Mutating a minibinder against an LtfC/p132/Gp6 beta-sandwich protein

The starting design was a 93-residue minibinder set against an LtfC/p132/Gp6 beta-sandwich domain-containing protein from Actinomycetes, possibly a single domain of it.

Target sequence: MTDIRRPTPTGNLNLPTVGDFTVSYEFSDGSDFPSAAELYFLIGRASGPQTRWDFTINGGVATLKIESEAVAQVKPQTPFWLMLGDLSTSPSTELEILTGRVKKVNANG

Starting binder: SYFPSLDLADGLDDYQFPPNVSMREAHREMRRRLERNMRRRARREGIRDYRIERVPLLRIGDQLIVFGSARVDGRRYIIEPFAVRIPRDDDLQ

This is the structural model for those sequences.
Amino acid sequence: MTDIRRPTPTGNLNLPTVGDFTVSYEFSDGSDFPSAAELYFLIGRASGPQTRWDFTINGGVATLKIESEAVAQVKPQTPFWLMLGDLSTSPSTELEILTGRVKKVNANG
Amino acid sequence: SYFPSLDLADGLDDYQFPPNVSMREAHREMRRRLERNMRRRARREGIRDYRIERVPLLRIGDQLIVFGSARVDGRRYIIEPFAVRIPRDDDLQ
Repeated sequence: MTDIRRPTPTGNLNLPTVGDFTVSYEFSDGSDFPSAAELYFLIGRASGPQTRWDFTINGGVATLKIESEAVAQVKPQTPFWLMLGDLSTSPSTELEILTGRVKKVNANG
Repeated sequence: SYFPSLDLADGLDDYQFPPNVSMREAHREMRRRLERNMRRRARREGIRDYRIERVPLLRIGDQLIVFGSARVDGRRYIIEPFAVRIPRDDDLQ
């Protein structure tokens, strides 16, 4: 059985106007990510070039750090997807868990 | 989206946690509700054997993104992602 797909949840990717971007996600119960999992942002229109930012996954914690030079290249309103992949399947499965637009936020107000 | 999936968000996609709920309690409550929804579906559809595997919760702002996997009669299904509201303490007036 397979259901009709739900719309992907929406949100903003809040990037600083100045400085590095860091974020960590973890499961609320401390469980691990699936074996052979990957977590990453895709940034850019699907019809054009996209930037991929990969998390480093250790057990149940996924951490991402992007240096300020790369962060600065991303424009406001650029579409993004947060993707969870499972490379243990063939073909691999990739799940969109959040989508939306980049928002530039002032770190110094 | 080419993998088999289950929509288990019945009655949950506009659910809102109270403020100050811990992430551990939010996880326990979401797993309980997903298991209830899966049991109801199993009765309705004649599913003999099922188990919800992992239900990770990722907090992004005032949303908690719920997703995971289940086994149904020996096959793996992805639980389709949905969001629930989880207010931050500083979001209350």

The binder's strands laid Leu58, Ile60, Ile65 and Phe67 across a hydrophobic target surface that included Pro9, Tyr25, Phe27, Leu84, Ile97 and Leu98. Its opening loop followed the target's N-terminus, where binder Asp7 and Asp13 formed salt bridges with target Arg6. All structures and binding effects here were predicted by computation, and none was measured in a laboratory. Each trial mutated the best design so far, called the parent.

Trial 1. Phe3Leu shrank a loop residue that rested on target Arg5, Thr93 and Leu95. Predicted binding was about the same, so the parent stayed. Leucine kept only the Thr93 contact, suggesting that the ring's wider reach contributed little.

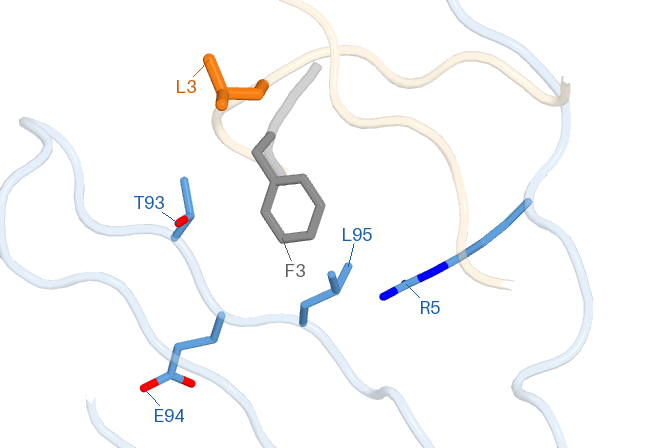
Phe3Leu near target Arg5, Thr93 and Leu95, with the old side chain gray, the new one orange and target residues blue. The close-ups each come from a single predicted structure, whose polar contacts are dashed; some don't hold up in repeat predictions, and the text doesn't count them.

Trial 2. Pro56Val replaced a first-strand proline lying against target Phe27. The mutation was predicted to improve binding greatly and was carried forward. Valine touched the same ring, so the contacts did not explain the gain. The backbone may: proline lacks an amide hydrogen and fits poorly in most strands, whereas valine suits them well.

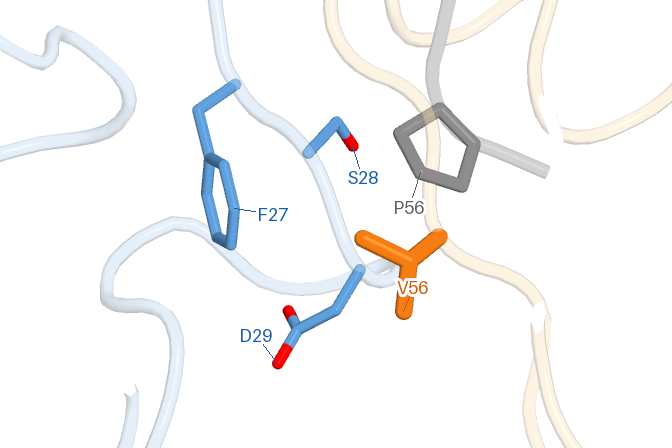
Pro56Val with target Phe27, Ser28 and Asp29.

Trial 3. His27Arg/Leu57Ile changed a helix histidine that contacted target Asp29 and Gly30, and a strand leucine whose backbone paired with target Ser28. Affinity was expected to hold roughly level, and neither mutation was kept. Arginine lay against Ser28 and Asp29, giving up a hydrogen bond to Gly30. Isoleucine preserved the backbone pairing, which probably helped it go unnoticed.

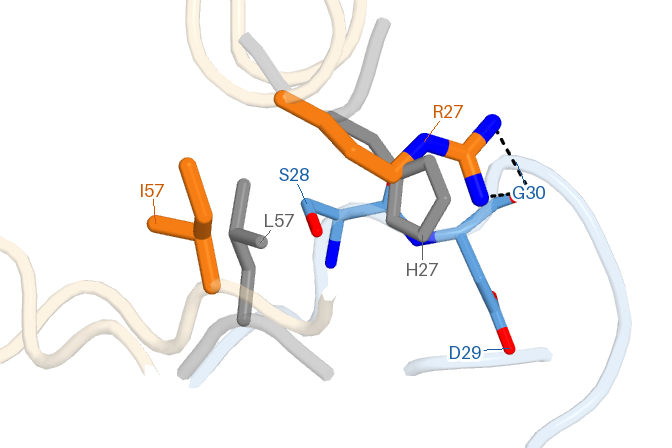
His27Arg/Leu57Ile beside target Ser28, Asp29 and Gly30.

Trial 4. Phe3Leu/Gln63Leu altered a phenylalanine that only grazed target Arg5 and Glu94 in this parent, and a second-strand glutamine hydrogen-bonded to the backbone of target Thr10. The pair was predicted to impair binding and was dropped. Both leucines made only glancing contact. Since Phe3Leu had been neutral earlier, the likelier cost was the Thr10 bond, which a leucine side chain cannot form.

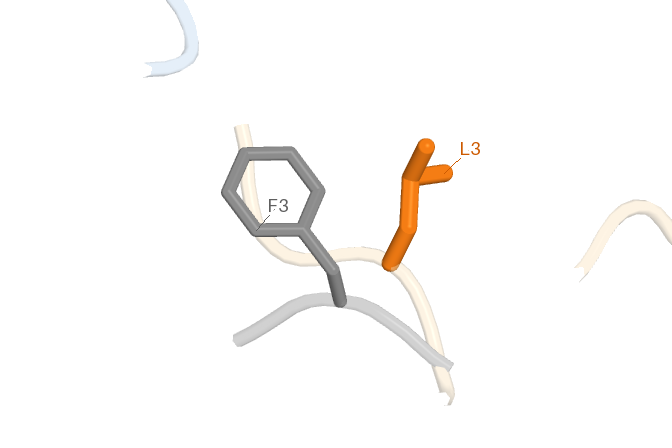
Phe3Leu, with the old binder overlaid on the new pose and no target residue near enough to draw.

Trial 5. Pro4Glu/Glu80Gln changed two loop residues: a proline with no consistent target contact, and a glutamate that touched target Arg5 and Arg6 and bonded to the latter's backbone. This variant was expected to enhance affinity and became the parent. Binder Glu4 reached target Thr2, while Gln80 bonded to the backbones of both target Ile4 and Arg6. An amide can donate as well as accept hydrogen bonds, which may have helped, but neither mutation was tested alone.

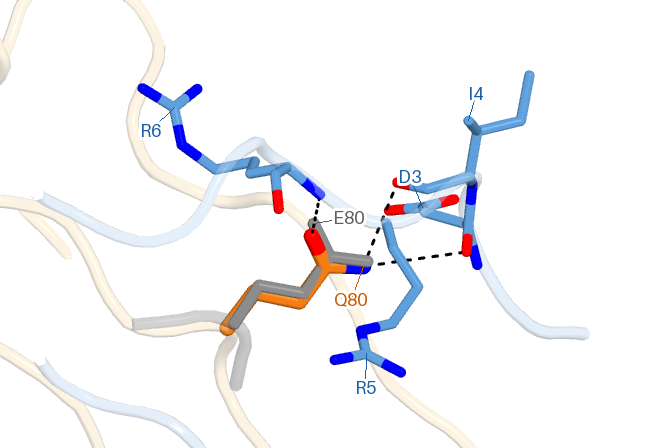
Glu80Gln alongside target Asp3, Ile4, Arg5 and Arg6.

Trial 6. Leu6His put a polar ring in place of a loop leucine that touched target Met1. With no real change in predicted binding, the parent was retained. Histidine hydrogen-bonded to the Met1 backbone while binder Ile47 lost its contact with that residue, plausibly an even trade.

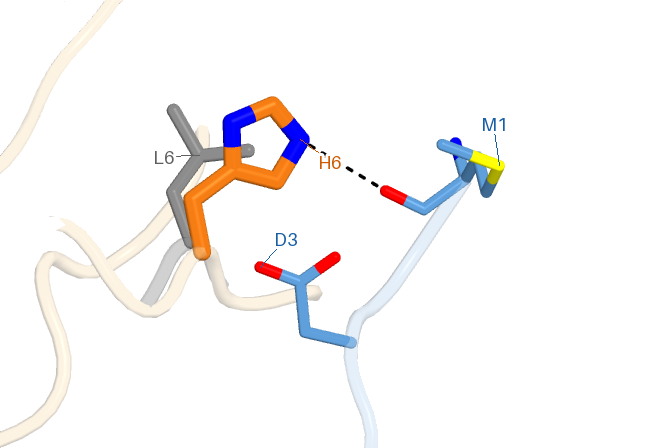
Leu6His near target Met1 and Asp3.

Trial 7. Arg54Leu removed a first-strand arginine that formed a salt bridge with target Asp29 and leaned on target Pro34. It was expected to reduce affinity and was discarded. Leucine merely brushed target Ser31, suggesting that this acidic loop was better served by a long, positively charged side chain.

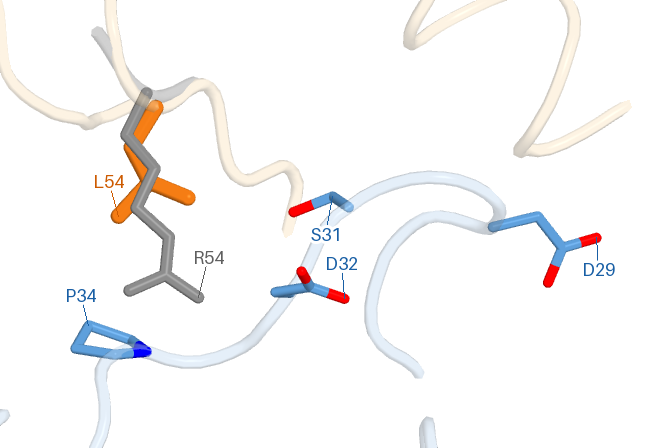
Arg54Leu with target Asp29, Ser31, Asp32 and Pro34.

Trial 8. Tyr77Leu replaced a third-strand tyrosine that lay against target Met1 and bonded to its backbone. Binding was predicted to be essentially unchanged, and tyrosine stayed. Leucine still touched Met1, and binder Glu4 picked up a bond to that backbone, perhaps compensating for the one lost.

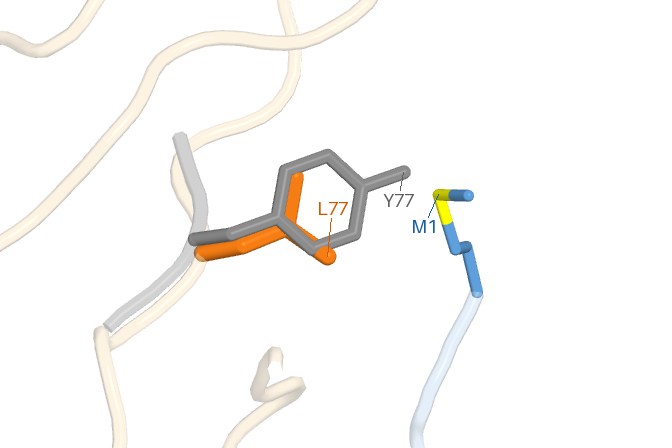
Tyr77Leu beside target Met1.

Trial 9. Arg59Phe changed a first-strand residue whose backbone paired with target Glu26. The mutation was predicted to impair binding and was not kept. The pairing survived, although binder Met23 and Ile78 lost contacts with target Phe27 and Thr93, respectively. Removing a positive charge near Glu26 may have mattered, but the local contacts gave no clear explanation.

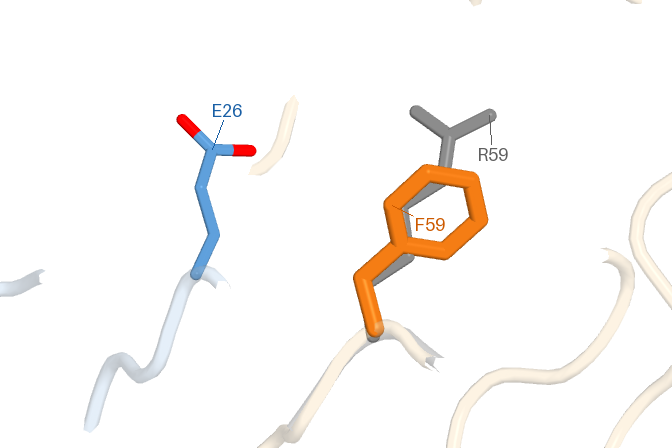
Arg59Phe next to target Glu26.

Trial 10. Ile65Arg/Arg75Phe changed a second-strand isoleucine seated on target Pro9 and Ile97, and a third-strand arginine without a stable target contact. Together they were expected to reduce affinity sharply and were rejected. The variant could not be placed reliably on the target, so its contacts were unknown. Forcing a charge into a hydrophobic patch was a plausible cause, though Arg75Phe could have contributed.

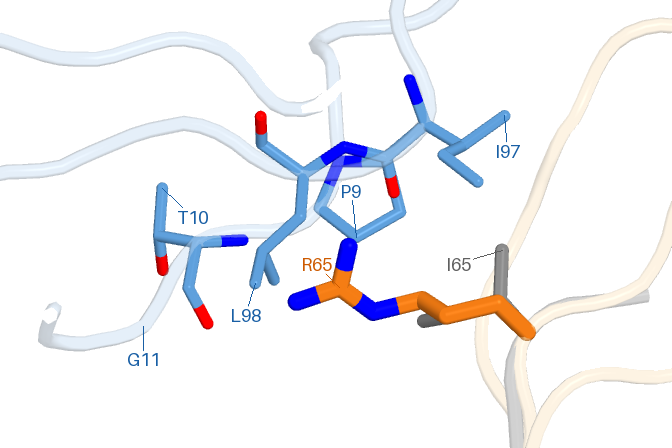
Ile65Arg, with the variant overlaid on the earlier design's pose, near target Pro9, Ile97 and Leu98.

Trial 11. Glu4Phe/Asp7Ala removed two loop acids, the first touching target Thr2 and the second touching target Asp3 and forming a salt bridge with target Arg6. Predicted to impair binding, the pair was set aside. Phenylalanine still met Thr2 and alanine kept a backbone hydrogen bond to Asp3, but the salt bridge vanished. That loss was a likely contributor, although it was not isolated.

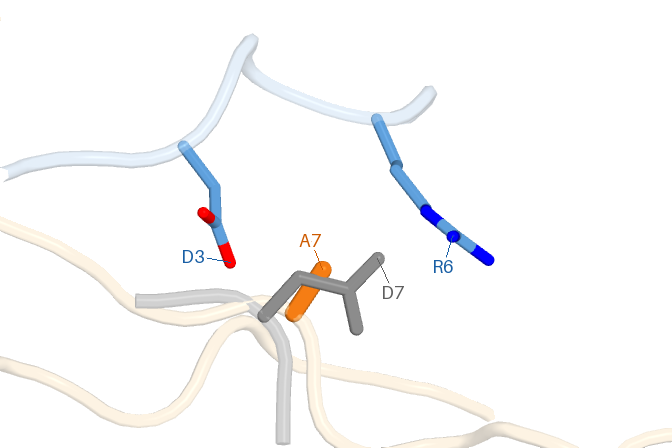
Asp7Ala with target Asp3 and Arg6.

Trial 12. Ile65Leu swapped the isoleucine on target Pro9 and Ile97 for its isomer. The swap was expected to reduce affinity, so isoleucine remained. Leucine kept both contacts and added target Leu98, while binder Ser1 lost a bond to target Ser92. The local contacts did not account for the decline; isoleucine's beta-branched shape may simply have suited the strand better.

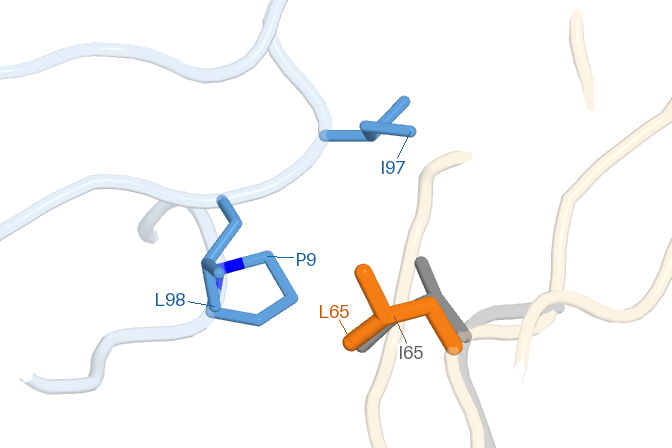
Ile65Leu against target Pro9, Ile97 and Leu98.

Trial 13. Leu58Glu introduced an acid where a first-strand leucine rested on target Tyr25 and Phe27. It was predicted to impair binding severely and was dropped. Glutamate still lay against both rings, where its carboxylate probably paid heavily for shedding water without gaining a charged partner.

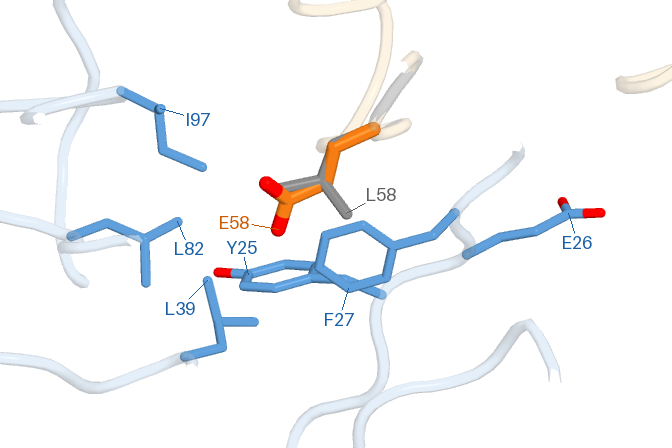
Leu58Glu among target Tyr25, Glu26, Phe27 and nearby hydrophobic residues.

Trial 14. Pro81Lys replaced a loop proline touching target Ile97. A large reduction in affinity was expected, and the parent stood. Lysine reached target Thr8, Pro9, Glu96 and Ile97 and bonded to the Glu96 backbone, but binder Ile78 came away from target Thr93 and Leu95. Proline's rigidity may have organized the neighboring packing in a way that extra contacts could not replace.

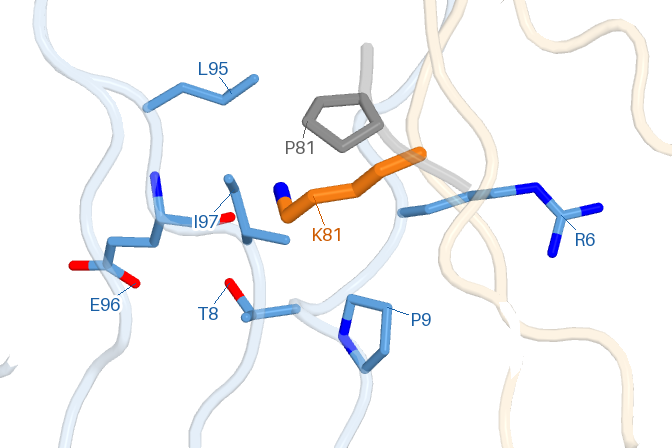
Pro81Lys with target Thr8, Pro9, Glu96 and Ile97.

Trial 15. Gln80Asp/Phe82Leu altered the glutamine bonded to the backbones of target Ile4 and Arg6, and a fourth-strand phenylalanine that skimmed target Arg6 and Pro9. The combination was predicted to impair binding and was not adopted. Leucine stayed peripheral, while aspartate lost the Ile4 bond. This fitted a preference for an amide over an acid at binder position 80, without proving it.

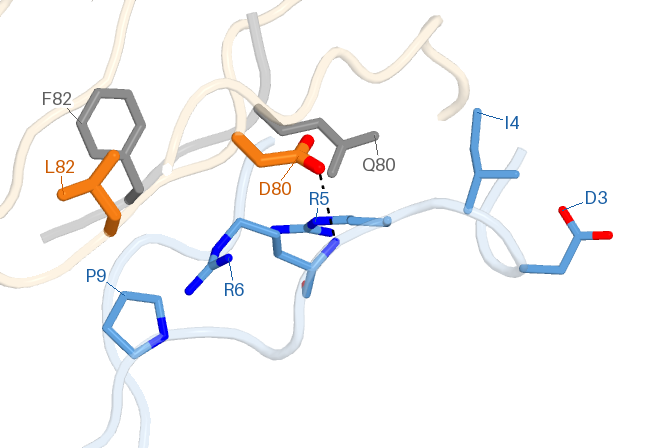
Gln80Asp/Phe82Leu near target Ile4, Arg5, Arg6 and Pro9.

Trial 16. Leu57Trp enlarged the strand residue whose backbone paired with target Ser28. It was expected to reduce affinity, and leucine was retained. Tryptophan kept the pairing and added contact with Ser28, but binder Met23 lost target Glu26 and Phe27. The bulky ring may have disturbed its neighbors, though the contacts alone left the cause uncertain.

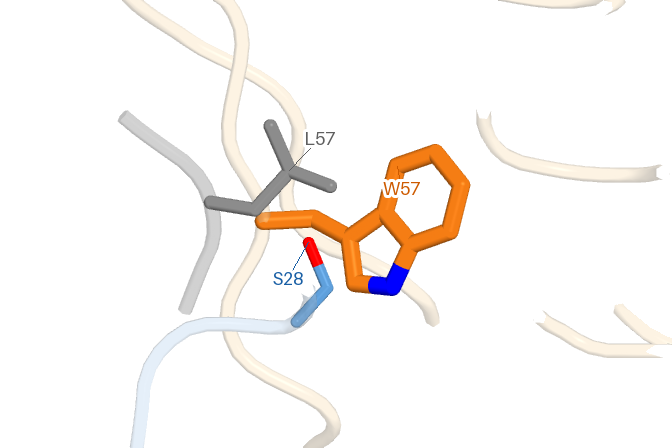
Leu57Trp beside target Ser28.

Trial 17. Val56Arg replaced a strand valine that, in this parent, touched target Asp29. The mutation was predicted to improve binding and gave the new parent. Arginine lay along target Phe27 and hydrogen-bonded to target Ser31 and the backbone of Asp32. It probably kept the benefit of a proline-free strand while extending a positive tip into the acidic loop.

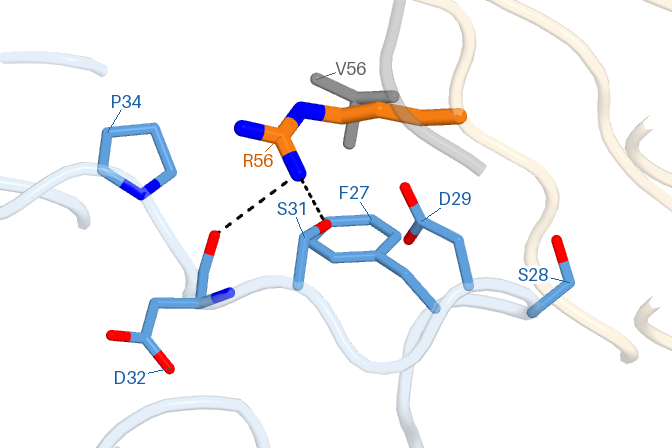
Val56Arg with target Phe27, Asp29, Ser31 and Asp32.

Trial 18. Ile47Trp enlarged a loop residue in contact with target Met1. Expected affinity hardly moved, so the parent was unchanged. Tryptophan also touched only Met1, suggesting that the end of the target chain offered little extra surface for a larger ring.

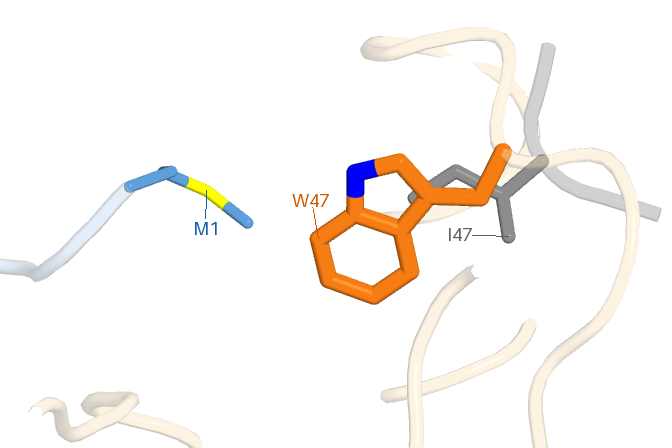
Ile47Trp next to target Met1.

Trial 19. Phe3Arg/Arg56Gln changed the phenylalanine on target Thr93 and Leu95, and the arginine that engaged target Phe27, Ser31 and Asp32. The pair was predicted to impair binding and was left out. Binder Arg3 only grazed target Thr2, and Gln56 kept the Phe27 contact but made neither hydrogen bond. Lost packing, lost polar contacts or both could have been responsible.

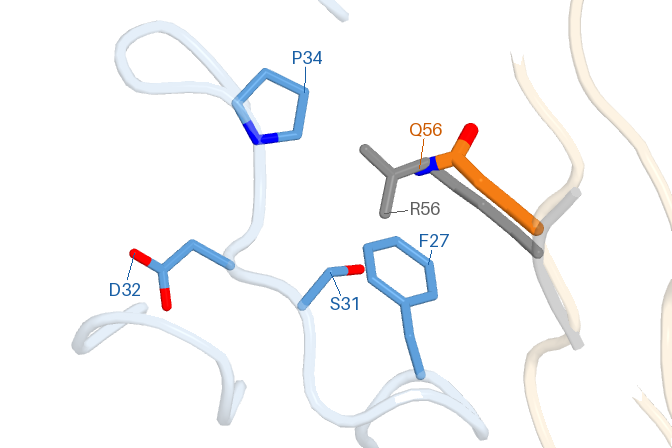
Arg56Gln with target Phe27, Ser31, Asp32 and Pro34.

The best design came from trial 17 and carried Pro4Glu/Pro56Arg/Glu80Gln relative to the start. It was predicted to bind far better than the starting design, and its interface was modelled with confidence.

Final binder: SYFESLDLADGLDDYQFPPNVSMREAHREMRRRLERNMRRRARREGIRDYRIERVRLLRIGDQLIVFGSARVDGRRYIIQPFAVRIPRDDDLQ

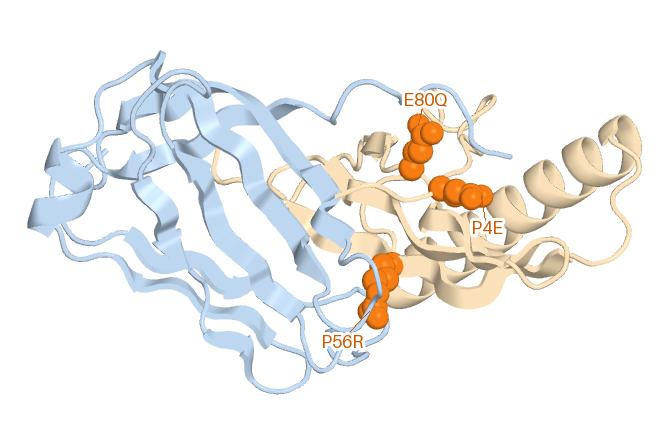
The final complex, with the target pale blue, the binder pale orange and the Pro4Glu/Pro56Arg/Glu80Gln side chains as orange spheres.

For this target, the predictions favored a hydrophobic center with polar edges. In the center, binder Leu58, Ile60, Ile65 and Phe67 covered the surface around target Phe27 and Ile97, with Ile78 and Pro81 on target Leu95. Shape mattered too, since isoleucine was preferred to leucine at binder position 65.

Toward the target's acidic loop at Asp29 to Asp32, the predictions favored arginines at binder positions 54 and 56, along with Arg59 farther down the strand. Along the target's N-terminal stretch, they pointed to an acid at binder position 7 for target Arg6, and to glutamines at 63 and 80 for backbone hydrogen bonds, although that evidence came from paired mutations. Binder positions 6, 47 and 77, around target Met1, tolerated the replacements tried.

The choices to avoid were a charge at binder position 58, 81 or probably 65, proline at 56, leucine at 54, and a large aromatic at 57 or 59.